The starting design was an antibody Fv set against the strands and adjoining loops of a Francisellaceae protein, the proteinase inhibitor I42 chagasin domain-containing protein. All structures and outcomes here are a model's predictions, plausible but not verified by experiment.

Target: MFRVLGILLVFAPSFALAEMTQKYIDSIYTKPIFLDGNHKTINIALPVDSTDGYRWFLVSPDYDYIRPVSYEHESANIEKSKYGGLDSFKLRAHDRFKKAPQKIILHFECFRPFESNPKIFKKDIIVLSLLN

Starting design: VH: EVQLVQSGAEVKKPGASVKVSCKASGYTLIDYSMHWVRQAPGQGLEWIGYIYLLVDFATYRRKFQGRVTMTADTSTSTVYMELSSLRSEDTAVYYCARLDVLLIVIDYWGQGTLVTVSS VL: DVQVTQSPSSLSASVGDRVTITCRSSQSLRDVDGIKFLSWYLHKPGKAPQLLIYEASTRASGVPDRFSGSGSGTDFTLTISSLQPEDFATYYCQQTESFPFTFGQGTKVEIK

Predicted complex (target, then binder):
Amino acid sequence: MFRVLGILLVFAPSFALAEMTQKYIDSIYTKPIFLDGNHKTINIALPVDSTDGYRWFLVSPDYDYIRPVSYEHESANIEKSKYGGLDSFKLRAHDRFKKAPQKIILHFECFRPFESNPKIFKKDIIVLSLLN
Amino acid sequence: EVQLVQSGAEVKKPGASVKVSCKASGYTLIDYSMHWVRQAPGQGLEWIGYIYLLVDFATYRRKFQGRVTMTADTSTSTVYMELSSLRSEDTAVYYCARLDVLLIVIDYWGQGTLVTVSS
Amino acid sequence: DVQVTQSPSSLSASVGDRVTITCRSSQSLRDVDGIKFLSWYLHKPGKAPQLLIYEASTRASGVPDRFSGSGSGTDFTLTISSLQPEDFATYYCQQTESFPFTFGQGTKVEIK
């Protein structure tokens, strides 16, 4: 006579969305983006917890050098996404940004815009111009 | 030199799954999104979806939701597309395609993988 | 979804002819600075597609100057100023303004 205590750990698909953390946000875009004379547009894609009302904002860009062109929110496939969404920003570099080696920092903040005293995630992305 | 080298042709029965590989060389895989496009016989190009490892994100065209999964192995610089519950309409040449995130255009294509679904 | 529609579906031409292919978007392709996320590809049977034009009018590296692109808003054209034997192929436009990225149905350029 035997006693089978089977804890059947059914592998449940891990489709639950993870809570966004500043640690994760710090781990992406750690390398500078390089622009040369042939590249004028940048697509910045930032993961977002769209089901919890969060949205990314581009904060006070230096419009003389880099300015927003468009924005699109994409819904993730739940089976593959951590956070349920992606905020994509298309930005345009002005030709003057490439007249000398220059550094611009793009500042992004993610928060719920209608919440008083919201929790804010921050991302800085470095863009370097290359001569040519 | 950027190259995308895909796995060989596959013949499958309806209801099966296929997993196509795309090995990338000449660039850092995580810095670009990888798109998948197919062409059925006598048809045009059809965009399926993409995976973007930098931001741990993938999305698929609605008609493929629930049947397609895109994954990657960064240690081998390889992206995979798996299509399940195959139908005869899924017979096509499947291409992996790199998006240039600065130009927002596909700049390099794999050679294509013929997937044939027949009874 | 943004749809793009090509015209004509096919055409016959001789070496040396000027060829014009049109691509119409179901929505205006927005751009503040005149850059349009509309690209053109050449595709021959048994080969991978090849990028010709991006941002509506910019030739990709190594593409001969007989290929040119133009247009804005909803209407875009690809022009081949003097058709060469290697230019007999199917041509596709693609919008990359918004997901899902969509291709035109293609224009087959055949030898007359």
């Amino acid at each position: 006579m035997f006693r089978v205590l089977g804890i059947l750990l059914v592998f449940a698909p891990s489709f639950a969305l993870a809570e966004m953390t500043q640690k994760y946000i710090d781990s992406i875009y750690t390398k500078p983006i390089f622009l040369d004379g042939n590249h004028k547009t940048i697509n910045i894609a930032l993961p977002v917890d769209s089901t919890d009302g969060y949205r990314w904002f581009l904060v006070s860009p230096d419009y003389d050098y880099i300015r927003p062109v468009s924005y699109e929110h994409e819904s993730a496939n739940i089976e593959k996404s951590k956070y349920g969404g992606l905020d994509s920003f298309k930005l345009r570099a002005h030709d003057r940004f490439k007249k000398a080696p220059q550094k611009i920092i793009l500042h992004f903040e993610c928060f719920r815009p209608f919440e008083s005293n919201p929790k804010i995630f921050k991302k800085d992305i470095i863009v370097l111009s290359l001569l040519n | 030199e950027v190259q995308l080298v895909q796995s060989g042709a596959e013949v499958k029965k309806p209801g099966a799954s296929v997993k196509v590989s795309c090995k990338a060389s000449g660039y850092t895989l995580i810095d670009y999104s990888m798109h998948w496009v197919r062409q059925a016989p006598g048809q045009g190009l059809e965009w399926i979806g993409y995976i973007y490892l930098l931001v741990d994100f993938a999305t698929y065209r609605r008609k493929f939701q629930g049947r397609v999964t895109m994954t990657a192995d960064t240690s081998t610089s390889t992206v995979y597309m798996e299509l399940s519950s195959l139908r005869s309409e899924d017979t096509a040449v499947y291409y992996c395609a790199r998006l240039d995130v600065l130009l927002i255009v596909i700049d390099y294509w794999g050679q294509g993988t013929l997937v044939t679904v027949s009874s | 979804d943004v749809q793009v529609t090509q015209s004509p579906s096919s055409l016959s031409a001789s070496v040396g002819d000027r060829v014009t292919i049109t691509c119409r978007s179901s929505q205006s392709l927005r751009d503040v600075d005149g850059i349009k996320f509309l690209s053109w590809y050449l595709h021959k049977p048994g080969k991978a597609p090849q990028l010709l034009i991006y941002e509506a009018s910019t030739r990709a590296s190594g593409v001969p100057d007989r290929f040119s692109g133009s247009g804005s808003g909803t209407d875009f054209t690809l022009t081949i100023s003097s058709l060469q034997p290697e230019d007999f192929a199917t041509y596709y436009c693609q919008q990359t303004e918004s997901f899902p990225f969509t291709f035109g149905q293609g224009t087959k350029v055949e030898i007359k």

Numbering is sequential along each chain. Binder residues carry VH or VL, and unmarked residues are the target's.

In CDR-H2, VH Tyr52 and VH Leu54 rested on Ala45 and Tyr29, while VH Phe57 lay across Glu74, Ala76, Gly85 and Leu86. CDR-H3 met the stretch from His39 to Asn43. CDR-L1 faced the basic Arg67, Lys90 and Arg92, and CDR-L3 reached the acidic Glu72 and Glu74. Each candidate was compared with the working design, meaning the best one so far.

VH L54F gave a poorer predicted binder. The leucine had leaned on Tyr29, and the variant could not be placed reliably. A rigid ring may have fitted that spot less easily than a smaller aliphatic group.

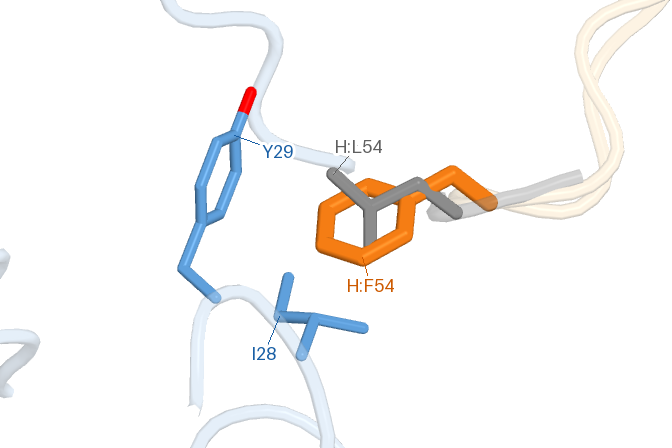
VH L54F beside Ile28 and Tyr29, with the old side chain gray, the new one orange and target residues blue. Each close-up shows one of several predicted models, with close polar atoms joined by dashes; the discussion ignores those that don't recur across predictions.

VH Y52E was predicted to be damaging. The tyrosine had covered Ala45, and no dependable pose emerged with glutamate. Putting a charge against a methyl group probably cost hydration with little in return.

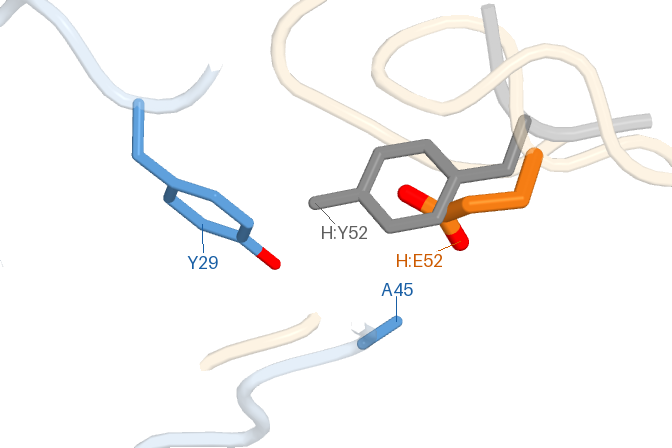
VH Y52E with target Tyr29 and Ala45.

With VH A58I + VL I35E, predicted binding was stronger. The alanine had only grazed the target, whereas VH Ile58 lay against Lys80 and made a backbone hydrogen bond to Ser81. VL Glu35 kept its predecessor's contact with Arg92 and added a salt bridge to Lys40, while VL Asp33 gained one to Arg92. Either swap could have contributed, and both entered the working design.

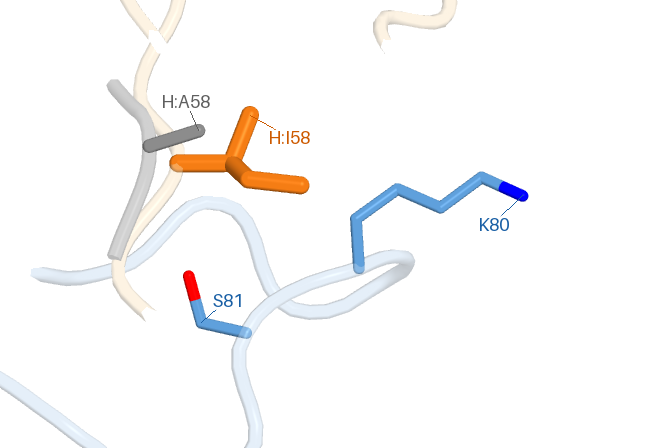
VH A58I with target Lys80 and Ser81.

VH L103Q + VL D31E was expected to reduce affinity sharply. VH Leu103 had rested on His39 and VL Asp31 on Val69. Losing a hydrophobic contact in CDR-H3 was one possible cause, but this candidate had no trustworthy pose and did not separate the swaps.

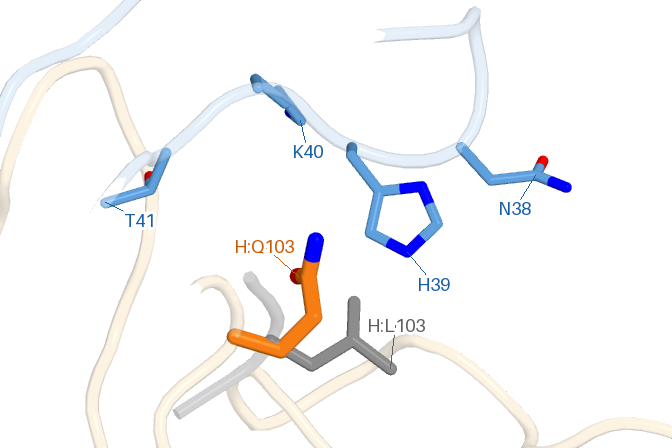
VH L103Q, overlaid on the earlier design's pose, with target Asn38, His39, Lys40 and Thr41.

Predicted binding was reduced by VL E35N. Asparagine still touched Arg92 and hydrogen-bonded to it, but the salt bridge to Lys40 disappeared, as did the one between VL Asp33 and Arg92. This suggested that the basic patch preferred a negative charge to a neutral amide, and the glutamate stayed.

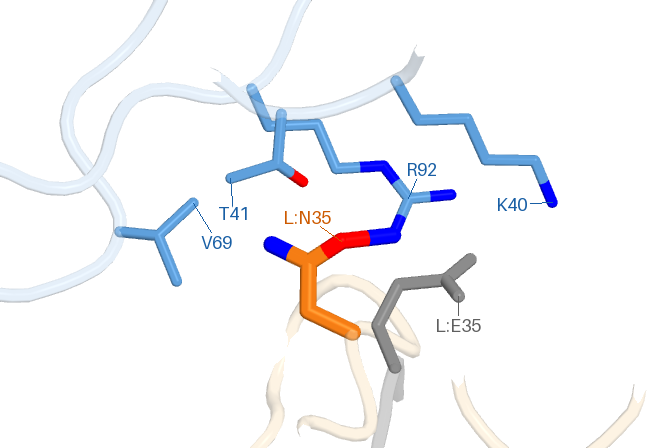
VL E35N among target Lys40, Thr41, Val69 and Arg92.

VH Y52F + VH I58L left predicted binding essentially unchanged. The phenylalanine only brushed Ala45, and the leucine gave up the isoleucine's packing on Lys80 and backbone bond to Ser81. The thinner contacts did not explain the even result, and neither swap was kept.

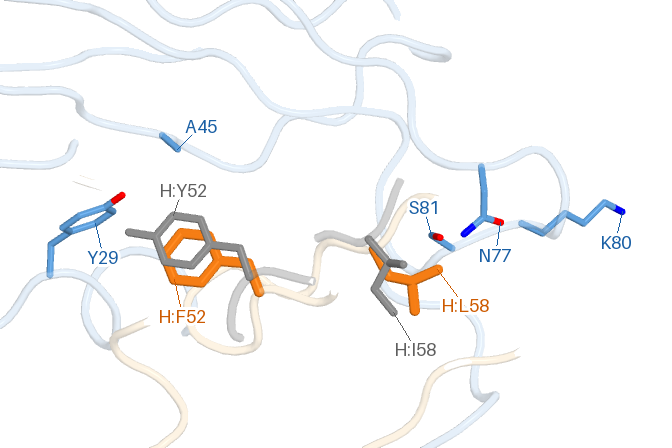
VH Y52F + VH I58L with target Tyr29, Ala45, Asn77, Lys80 and Ser81.

Predicted binding was weaker with VH I104W. Like isoleucine, tryptophan sat against Asn43 and Lys90, but the backbone hydrogen bonds from VL Thr96 to Lys90 and from VL Phe99 to Glu72 were lost. The bulky indole may have nudged CDR-L3 out of position.

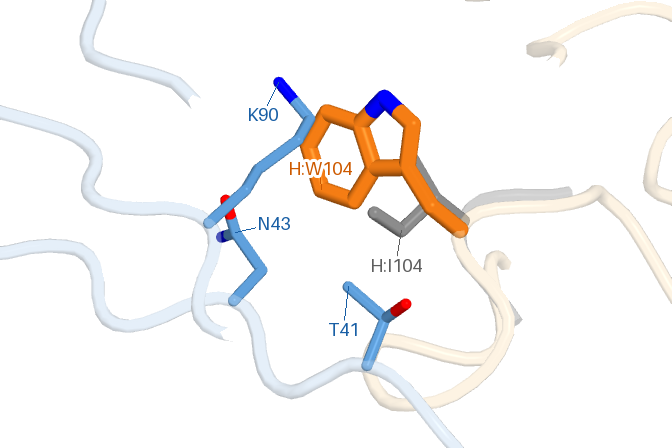
VH I104W beside target Thr41, Asn43 and Lys90.

VH L102Q was predicted to be tolerated, with no gain to carry forward. Glutamine retained the leucine's contact with Ile42 and traded the one with His39 for hydrogen bonding to Asn43. VL Thr96 also lost its backbone bond to Lys90, so the gains and losses plausibly cancelled.

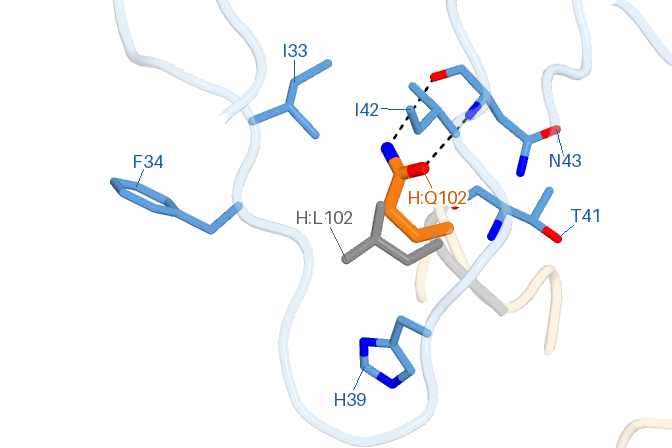
VH L102Q with nearby target residues, including His39, Ile42 and Asn43.

The VH F57L candidate was a far poorer predicted binder. The phenyl ring had spanned Glu74, Ser75, Ala76, Gly85 and Leu86, and with leucine the model found no convincing arrangement. Hydrophobicity alone seemed insufficient, perhaps because a flat ring covers small residues and exposed backbone better than a branched chain does.

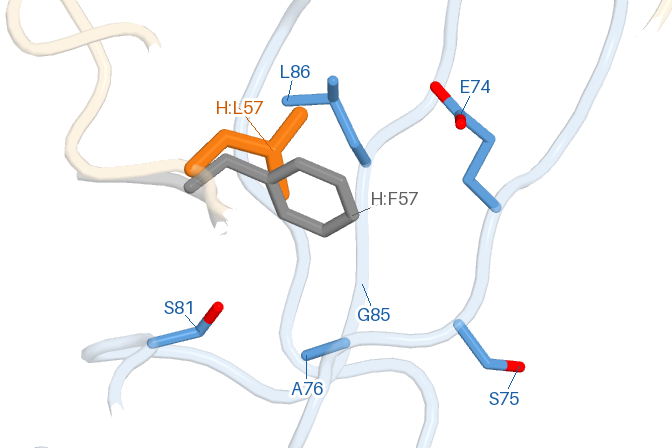
VH F57L, overlaid on the earlier design's pose, near target Glu74, Ser75, Ala76, Gly85 and Leu86.

VL S98R made no real difference to predicted binding and was not adopted. Serine and arginine both merely skimmed Glu72, so the added positive charge found no salt bridge. Elsewhere, VL Asp33 stopped packing against Arg92.

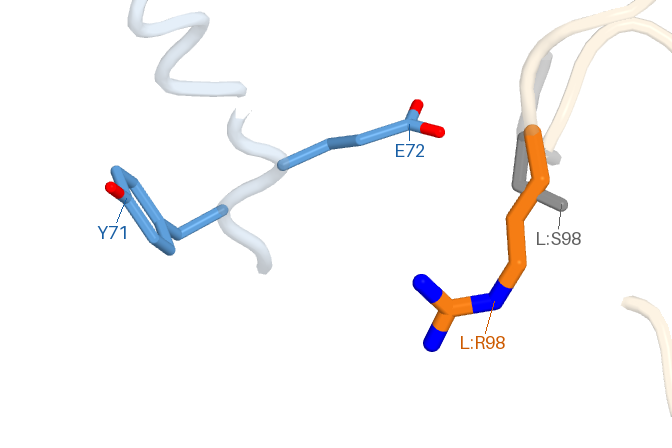
VL S98R near target Tyr71 and Glu72.

VL F99K was expected to enhance affinity. Lysine preserved the backbone hydrogen bond to Glu72 and the packing against Glu74. It gave up the ring's packing on Glu72 but formed a salt bridge with Glu74. A long side chain with a positive tip probably suited this acidic surface better, and it joined the working design.

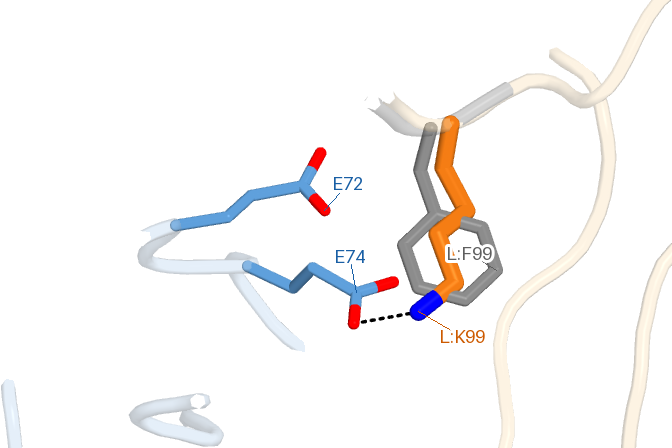
VL F99K with target Glu72 and Glu74.

Predicted binding held steady with VH I58T. Threonine, β-branched like isoleucine, reproduced the Lys80 contact and the backbone bond to Ser81, although VH Asp56 lost a hydrogen bond to Tyr24. The position apparently did not need a strongly hydrophobic residue. Isoleucine remained in place.

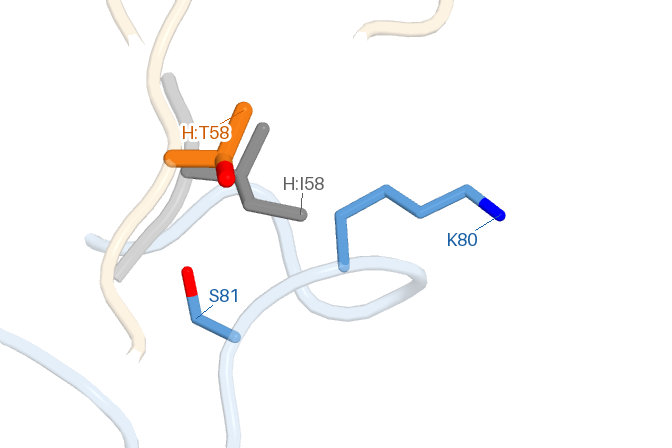
VH I58T beside target Lys80 and Ser81.

VH Y52F + VH F57N was predicted to be severely damaging. VH Asn57 retained only Leu86 from the ring's broad footprint, and VH Phe52 had no lasting contact with Ala45 or anything else on the target. The Fv shifted, parting VH Tyr50 from Glu74 and breaking the bond from VH Asp56 to Tyr24. Given the VH F57L result, removal of that ring was the likelier cause, though it was not isolated here.

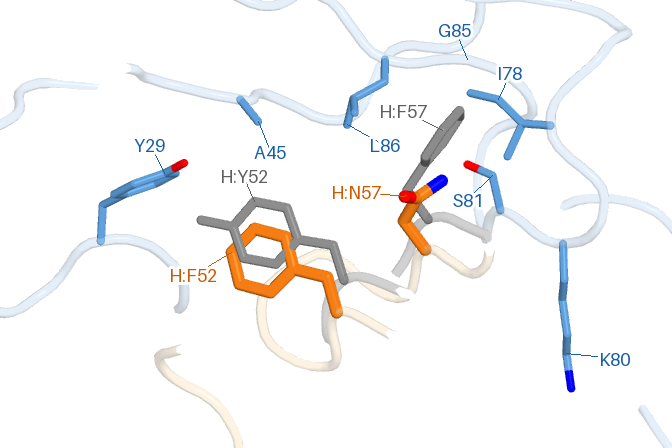
VH Y52F + VH F57N with target residues including Tyr29, Ala45, Gly85 and Leu86.

VH V55M was predicted to be neutral for binding and was left out. Methionine kept the valine's contacts with Pro47 and Leu86 and also reached Ile28, Tyr29 and Ala45, while CDR-H3 gained backbone bonding to Asn43. However, VH Leu54 came off Tyr29, VH Leu102 came off His39, and VH Asp56 lost its bond to Tyr24. The longer chain seemed mainly to redistribute the contacts.

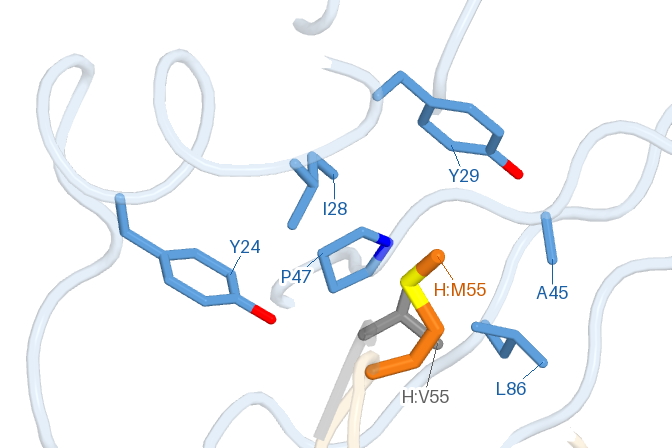
VH V55M among target Tyr24, Ile28, Tyr29, Ala45, Pro47 and Leu86.

VH Y52F + VL D31E was predicted to be tolerated, and the working design stood. The ring still covered Ala45 without its hydroxyl. VL Glu31 made no persistent contact, whereas the aspartate had touched Val69 and paired with Arg92. Those interactions looked dispensable, which pointed indirectly to VH L103Q in the earlier drop with VH L103Q + VL D31E.

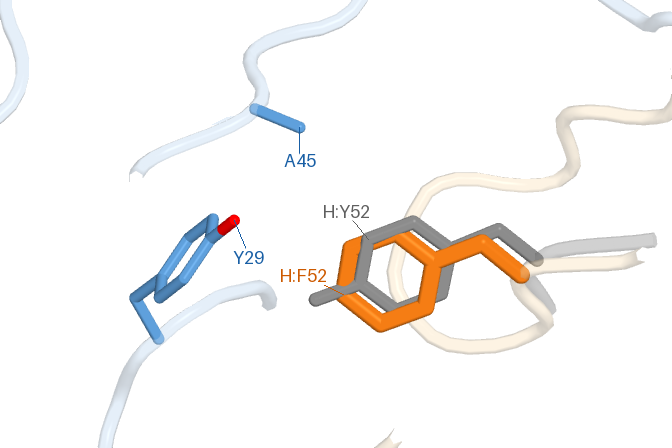
VH Y52F next to target Tyr29 and Ala45.

With VH F57W, predicted binding was much weaker. No reliable pose showed what became of the phenylalanine's contacts around Glu74 and Leu86. Since leucine had also fared badly, the site probably depended on size and shape, and an indole may have been too large.

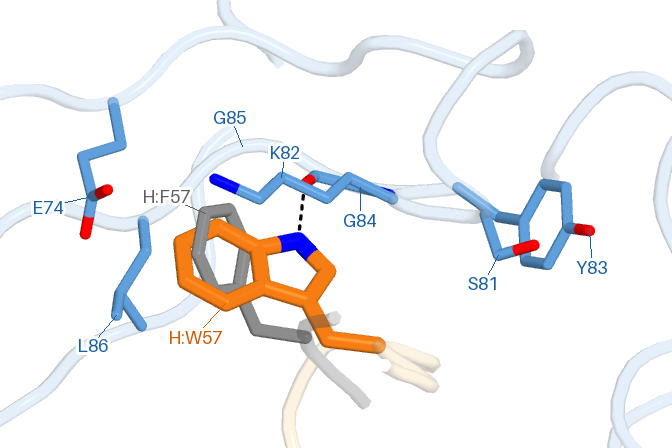
VH F57W with target Glu74 and the stretch from Ser81 to Leu86.

VL T96Y was predicted to be advantageous and was carried forward. The threonine had made a backbone hydrogen bond to Lys90, which the tyrosine hardly reached, and VH Leu54 lost a contact with Ile28. The contacts did not account for the improvement.

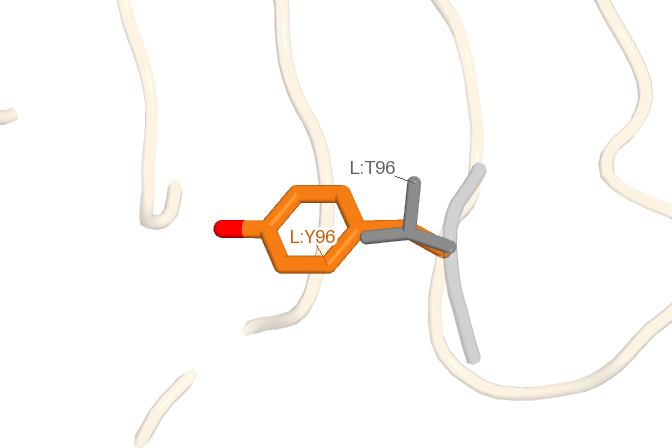
VL T96Y, with no target residue near enough to be drawn.

The best design overall carried VH A58I + VL I35E + VL T96Y + VL F99K. It was a far better predicted binder than the start, with an interface modelled at moderate confidence. In that model, VL Glu35 paired with Arg92 rather than Lys40.

Final design: VH: EVQLVQSGAEVKKPGASVKVSCKASGYTLIDYSMHWVRQAPGQGLEWIGYIYLLVDFITYRRKFQGRVTMTADTSTSTVYMELSSLRSEDTAVYYCARLDVLLIVIDYWGQGTLVTVSS VL: DVQVTQSPSSLSASVGDRVTITCRSSQSLRDVDGEKFLSWYLHKPGKAPQLLIYEASTRASGVPDRFSGSGSGTDFTLTISSLQPEDFATYYCQQYESKPFTFGQGTKVEIK

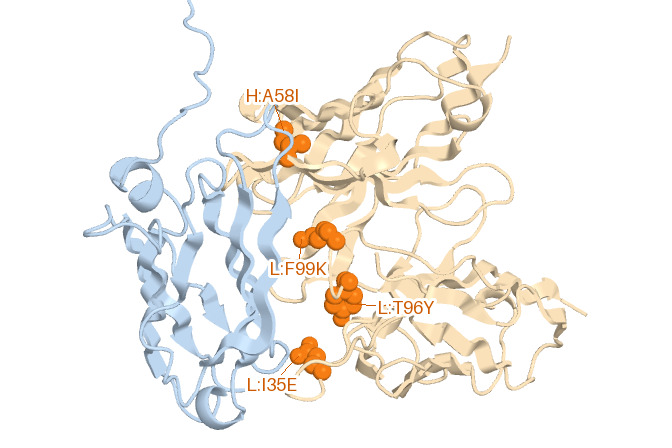
The whole final complex, with the target pale blue, the binder pale orange and side chains that differ from the start as orange spheres.

For this target, the predictions favored a closely fitted CDR-H2 built around VH Phe57, where every replacement tried came with a large loss. They also favored leucine over phenylalanine at VH position 54 and an uncharged ring over glutamate at VH position 52. In CDR-H3, they supported keeping VH Ile104 instead of a bulky tryptophan and, less certainly, VH Leu103 against His39.

On the light chain, the predictions favored complementary charges: an acid at VL position 35 facing Lys40 and Arg92, and lysine at VL position 99 facing Glu74. Tyrosine was preferred at VL position 96 for unclear reasons. VH positions 55, 58 and 102 and VL positions 31 and 98 appeared more permissive, and extra contacts alone did not ensure a gain. The changes to avoid were resizing VH Phe57, adding bulk at VH Leu54 or VH Ile104, placing an acid against Ala45, and neutralizing VL Glu35.